Reshaping a minibinder against an ARF-like 2-binding protein

The target, an ARF-like 2-binding protein from Campylobacterales, or possibly one domain of it: MSEQLITEEFLDTYEGEVLFLSQDLEELVEEIQEGDFTQESLELLNQKILDVSDVFLSSRYTQHVSPIFKEFADMLALMKCEDFKKLDDALEYLCEIVSDINTYINQYFVERSFTDVYLFQDSLKNSIDFLQRSYTCELDGKSEDDGSMVLFLND

The starting binder, 91 residues long: GIEEVKELIKELKDIIDDDELFKKHSKIAYRKARTIAKKLYYLIKKLGSEEAKKLARKFVKYLERKIKKSKSPKQKKFYQRRKDALEIVLN

Co-folded model of the target and the binder:
């Protein structure tokens, strides 16, 4: 079976799941922007990003982008919602990355605006790295006398 | 079956038309309605019958009316999201 046919079947299969993941991500970002950001919200966001990772893992033609989402989810799992309440810049970047992921999965699975699954890989990786550094730098500025910074610098 | 589609549509309408619960932007009501909408989408996709699609088209028109009449941007977004999902299975 050709790569194009297998990819079309994959997109058709997951289109609905991706649409609902996208809507869930959108609603989570809206809740955060309305000031309703809780540790439960962060944990749910983490789970939804893992779900995105699992979708891409489901096809041999897309599986190699899955680690970026897994990496992001693992990073979110180490973060605390409480820290974001003091870190306005990092929170804004978090929402922008989730919105960019949302745009990407919609364009690939639903709109099918592009066929190169790797089109945004470097941009997304850079954004995630920047969020990690922003979160770590802002935390260091407020908590300089312990080892909390080590958590993110070792990546 | 078709009867399950009708039941999900009714259940979703009951939440949407509940002014005390839905119009106050209750987080619980929105999440419950989203869950029912997801079940409805997959059931219509699974059945694939013209009868199931006819019910879906009728419900899309109901959502279009709610979008036109709503003054709440949050409610309009909710209705639009539910409409968009159903239009995928109707293509």
């Amino acid at each position: 079976m050709s790569e194009q046919l297998i990819t079309e079947e994959f997109l058709d299969t997951y289109e609905g799941e991706v649409l609902f993941l996208s809507q869930d991500l959108e609603e989570l970002v809206e809740e955060i922007q309305e000031g309703d950001f809780t540790q439960e919200s962060l944990e749910l966001l983490n789970q939804k990003i893992l779900d995105v990772s699992d979708v891409f893992l489901s096809s041999r033609y897309t599986q190699h982008v899955s680690p970026i989402f897994k990496e992001f989810a693992d990073m979110l799992a180490l973060m605390k919602c409480e820290d974001f309440k003091k870190l306005d810049d990092a929170l804004e970047y978090l929402c922008e990355i989730v919105s960019d992921i949302n745009t990407y999965i919609n364009q690939y699975f639903v709109e099918r605006s592009f066929t190169d699954v790797y089109l945004f890989q470097d941009s997304l990786k850079n954004s995630i790295d920047f969020l990690q550094r922003s979160y770590t730098c802002e935390l260091d500025g407020k908590s300089e006398d312990d080892g909390s910074m080590v958590l993110f610098l070792n990546d | 079956g078709i009867e399950e589609v009708k039941e999900l549509i009714k259940e979703l309408k009951d939440i949407i038309d509940d002014d005390e619960l839905f119009k106050k932007h209750s987080k619980i009501a929105y999440r419950k309605a989203r869950t029912i909408a997801k079940k409805l989408y997959y059931l219509i996709k699974k059945l694939g019958s013209e009868e199931a699609k006819k019910l879906a088209r009728k419900f899309v028109k109901y959502l279009e009316r709610k979008i036109k009449k709503s003054k709440s941007p949050k409610q309009k977004k909710f209705y639009q999201r539910r409409k968009d999902a159903l239009e995928i299975v109707l293509n």

The site is mostly helical and rich in acidic residues, including D12, E15, E17, D24, E26, E27, E30, E31 and E34. Among them lie the target's G16, L19, F20 and Q23. The binder faces this surface with helices 3 and 5.

Every structure and outcome here is a computed prediction, and nothing has been measured. Each design makes replacements in the current lead, the best binder so far, and is compared with it.

1. Q: What does Y41F + D84F do to the starting binder? A: The design ranks lower, and the starting binder remains the current lead. Y41, in helix 3, rests against the target's G16 and F20, while D84, in helix 5, only grazes its L19. The replacements remove a hydroxyl and exchange a charge for a bulky ring. The new binder cannot be placed reliably on the target, and either change could be responsible.

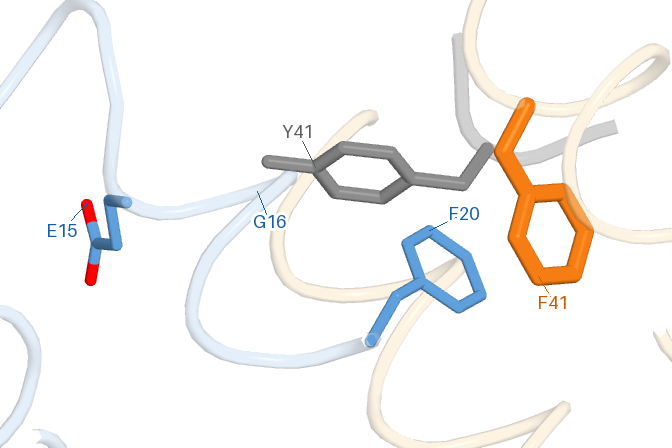
Y41F near the target's E15, G16 and F20, with the old side chain in gray, the new one in orange and target residues in blue. These views use one predicted model apiece and draw its polar contacts as dashes; the text counts only contacts that most of the models share.

2. Q: How does R34E + R82M fare? A: It scores below the current lead and is set aside. In helix 3, R34 forms a salt bridge with the target's D24, and in helix 5, R82 hydrogen bonds to its Q23. Glutamate would bring like charges together, and methionine is a poor hydrogen-bond partner. Either could explain why no convincing complex emerges.

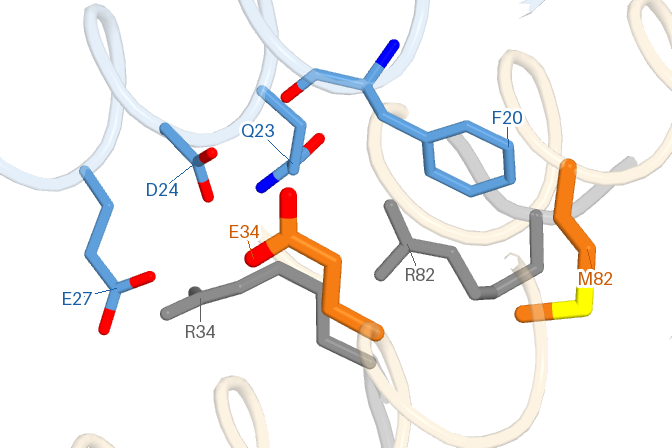
R34E + R82M, shown with the target's F20, Q23, D24 and E27.

3. Q: What happens with I88H? A: This design is expected to be a stronger binder and becomes the current lead. Isoleucine at this helix 5 position lies against the target's E15 and L19. Histidine keeps that packing and adds a hydrogen bond to E15. Farther away, the binder's K27 gains contacts with the target's E31 and D36 backbone, and the binder's R31 meets the target's L44. The benefit may come from the overall fit rather than any single bond.

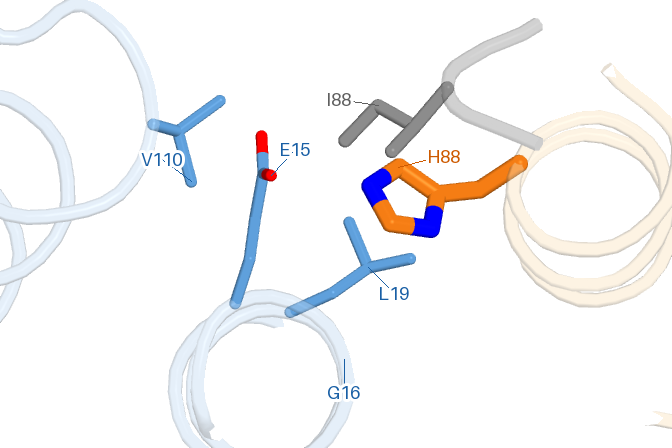
I88H beside the target's E15, G16, L19 and V110.

4. Q: What is the effect of Y41L? A: The design ranks far worse, so tyrosine stays. With leucine, the prediction finds no dependable binding position. The target's G16 has no side chain, and a broad ring probably covers this shallow spot and the adjacent F20 better than a shorter, branched group. Both replacements tried here also remove the hydroxyl, so its role remains open.

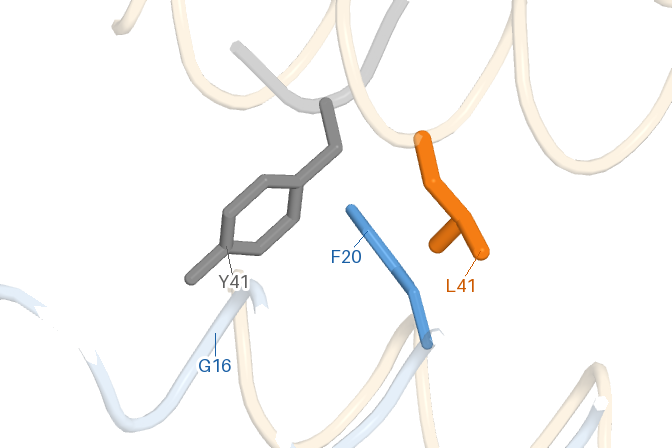
Y41L with the target's G16 and F20.

5. Q: Where does K74E land? A: Far below the current lead, which is kept. K74, in helix 5, makes a salt bridge with the target's E34. Reversing its charge likely turns attraction into repulsion, and the modelled complex becomes uncertain.

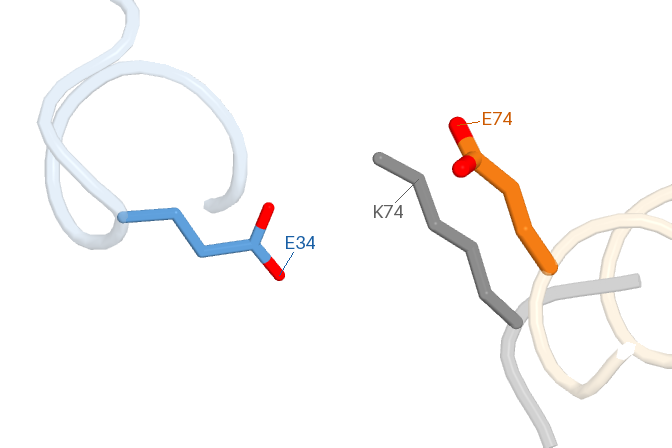
K74E and the target's E34.

6. Q: How does R81N compare? A: It is expected to be a much weaker binder and is dropped. From helix 5, R81 reaches the target's acidic E26, E27 and E30. It also leans on the target's Q23 and hydrogen bonds to it through the binder's backbone. Asparagine yields no trustworthy placement, plausibly because it is short and uncharged.

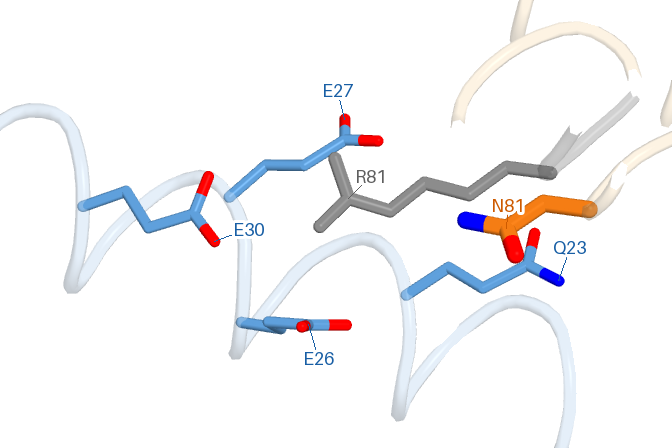
R81N among the target's Q23, E26, E27 and E30.

7. Q: What comes of A37L? A: The design ranks about level with the current lead and is not adopted. Alanine in helix 3 only brushes the target's F20, whereas leucine sits against it. Meanwhile, the binder's R82 loses its hydrogen bond to the target's Q23, so the gain and loss may cancel.

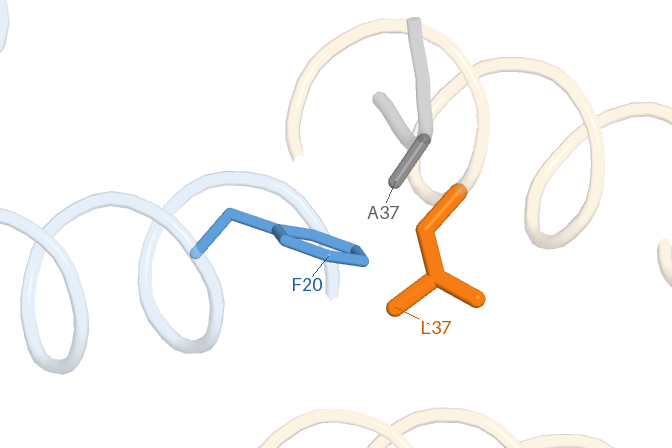
A37L next to the target's F20.

8. Q: What does K38R do? A: It ranks lower, and lysine is retained. K38, in helix 3, lies along the target's F20 and forms a salt bridge with its E17. Arginine keeps the packing but misses the bridge, despite carrying the same charge. The binder's K27 also loses the target's D36 backbone, and its R31 loses the target's L44. These losses may contribute, though none is established as the cause.

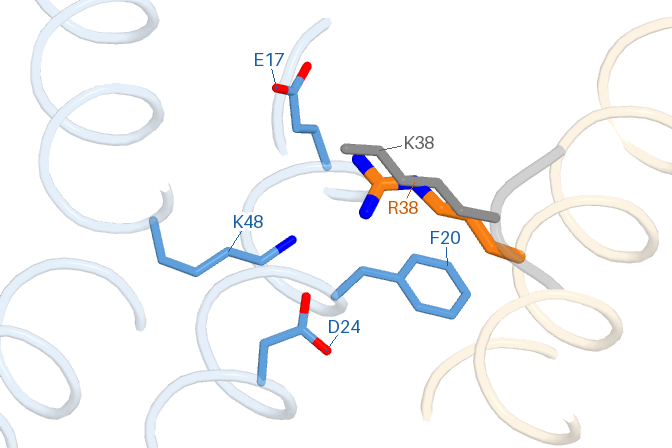
K38R with the target's E17, F20, D24 and K48.

9. Q: And R34K + K38R? A: This pair scores about the same as the current lead, which stays in place. Lysine at 34 preserves the arginine's salt bridges to the target's D24 and E27, though not its packing. R38 again misses the target's E17, and the binder's K27 and R31 again lose contacts. R34K appears to offset the cost of K38R, but the contacts do not show how.

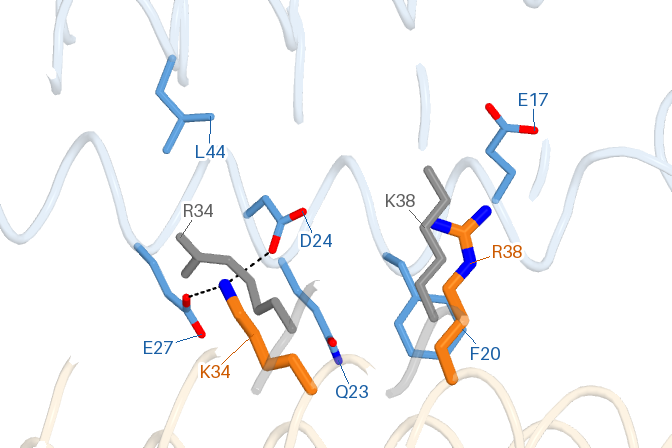
R34K + K38R, shown with the target's E17, F20, Q23, D24, E27 and L44.

10. Q: How does H88L turn out? A: The design ranks far higher and takes over as the current lead. Leucine still nestles against the target's E15 and L19 but gives up the hydrogen bond to E15. The binder's links from K27 to the target's D36 backbone and from R31 to its L44 also disappear, so none of these is essential. Shape is a plausible explanation: leucine may fit here better than histidine or isoleucine, and it favors a helix more than either.

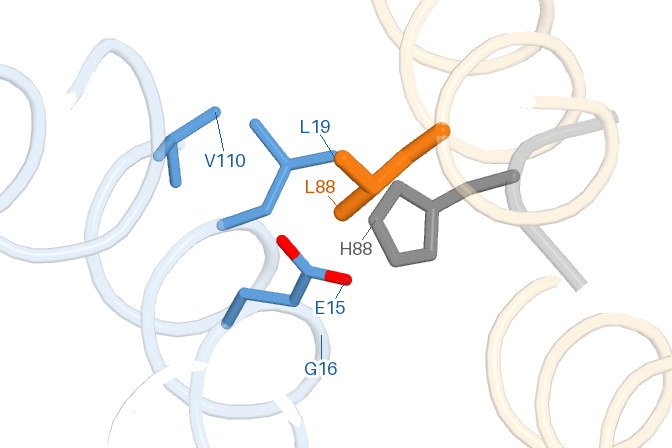
H88L beside the target's E15, G16, L19 and V110.

11. Q: What follows from Y42A? A: A much weaker binder is expected, so Y42 is kept. This helix 3 tyrosine hydrogen bonds to both the backbone and side chain of the target's E17. Alanine has neither the reach nor the hydroxyl for that, which may be why the binder no longer docks convincingly.

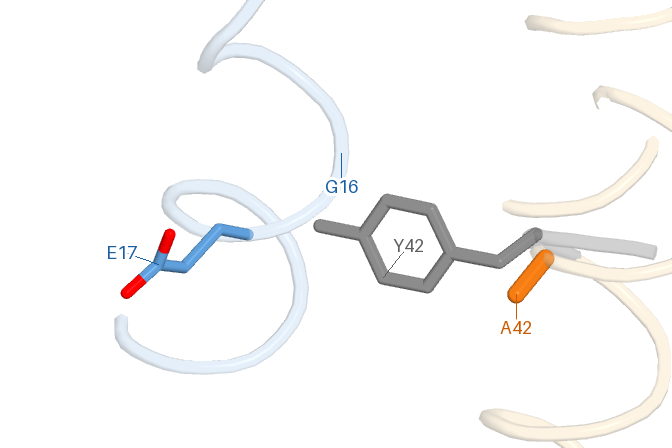
Y42A near the target's G16 and E17.

12. Q: What is the result of R31H + N91R? A: It scores above the current lead, and both replacements are carried forward. By now, position 31 in helix 3 has no lasting contact with the target, and histidine adds none. At the binder's tail, N91 is likewise unengaged, but arginine forms a salt bridge with the target's E15 and a hydrogen bond to its V110 backbone.

The gain comes despite R91 approaching the target's positive R112, and despite the binder's K38 and Y42 losing their bonds to the target's E17 side chain. N91R looks the likelier contributor, but neither replacement is tested alone.

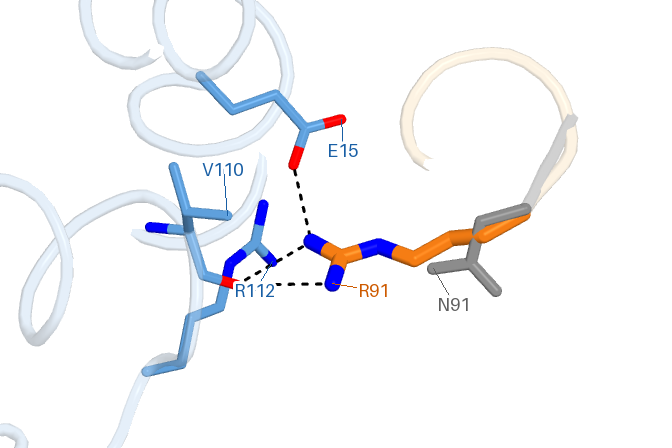
N91R with the target's E15, V110 and R112.

13. Q: How does K46A fare? A: Its rank is essentially unchanged, and the current lead stands. Neither lysine nor alanine at this helix 3 position engages the target consistently, which fits the lack of effect.

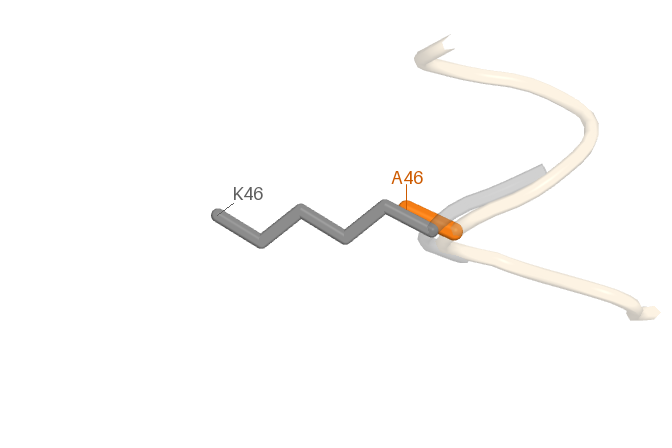
K46A, with no target residue close enough to be drawn.

14. Q: What happens with K45N? A: The design scores far below the current lead and is discarded. K45, in helix 3, donates a hydrogen bond to the backbone of the target's D12. Asparagine can donate hydrogen bonds too, but it may be too short, and it lacks a charge suited to this acidic surface. The prediction gives no reliable complex.

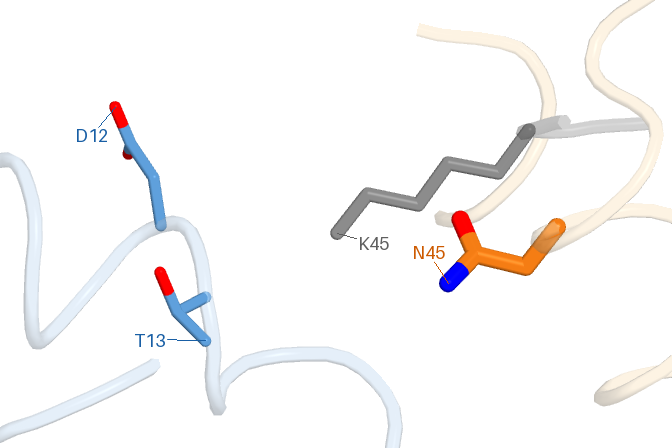
K45N near the target's D12 and T13.

15. Q: How does R81K compare? A: It ranks better and becomes the current lead. Lysine keeps the contacts with the target's Q23 and the salt bridge to E27. It now rests against the target's E26 instead of E27, and the bridges to E26 and E30 are gone. Elsewhere, the binder's Y30 gains hydrogen bonds to the target's D24 side chain and Q23 and D24 backbone. Given the asparagine result, length and positive charge seem to matter here, and the slimmer lysine may let the binder settle more favorably.

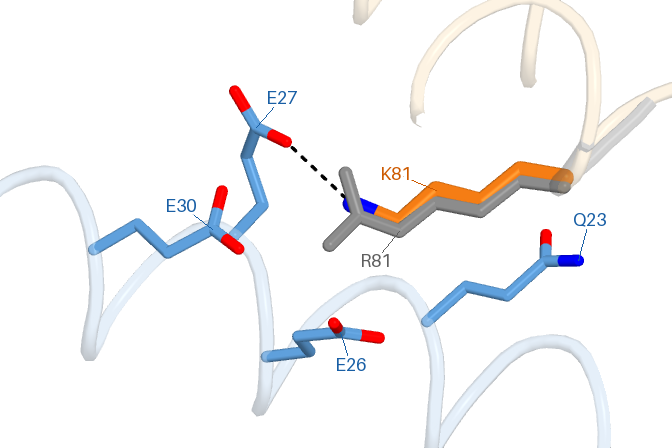
R81K among the target's Q23, E26, E27 and E30.

The best design overall carries R31H + R81K + I88L + N91R, ranks far above the starting binder and has a confidently predicted interface: GIEEVKELIKELKDIIDDDELFKKHSKIAYHKARTIAKKLYYLIKKLGSEEAKKLARKFVKYLERKIKKSKSPKQKKFYQKRKDALELVLR

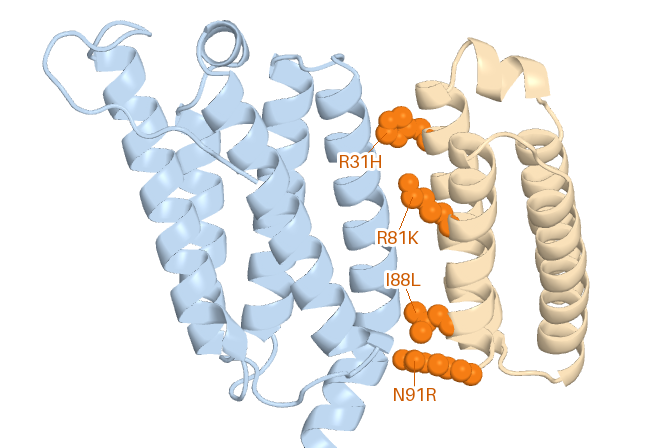
The whole final complex, with the target in pale blue, the binder in pale orange and the side chains that differ from the start as orange spheres.

So what does this target want? The predictions favor a binder that covers its small hydrophobic patch and meets the surrounding acids with long, positive side chains. Over the patch, they favor leucine at binder position 88, against the target's E15 and L19, and tyrosine at 41, across its G16 and F20. The binder's A37, K38 and A85 complete the cover of F20, with no net benefit from enlarging A37.

Around the patch, the favored binder has K45 reaching the target's D12 backbone, Y42 its E17 backbone, K74 its E34, and K81 its Q23 and E27. A positive residue at 34 and Y30 both meet the target's D24. The binder's K27, K77 and R82 add polar contacts, and R91 may help at the tail, while position 46 tolerates alanine.

The predictions argue against acidic residues facing the target's acids, against shortening the side chains at 41, 42, 45 or 81, and against treating lysine and arginine as interchangeable. Extra polar contacts do not guarantee a higher rank either: at both 81 and 88, the favored residue makes fewer than the one it replaces.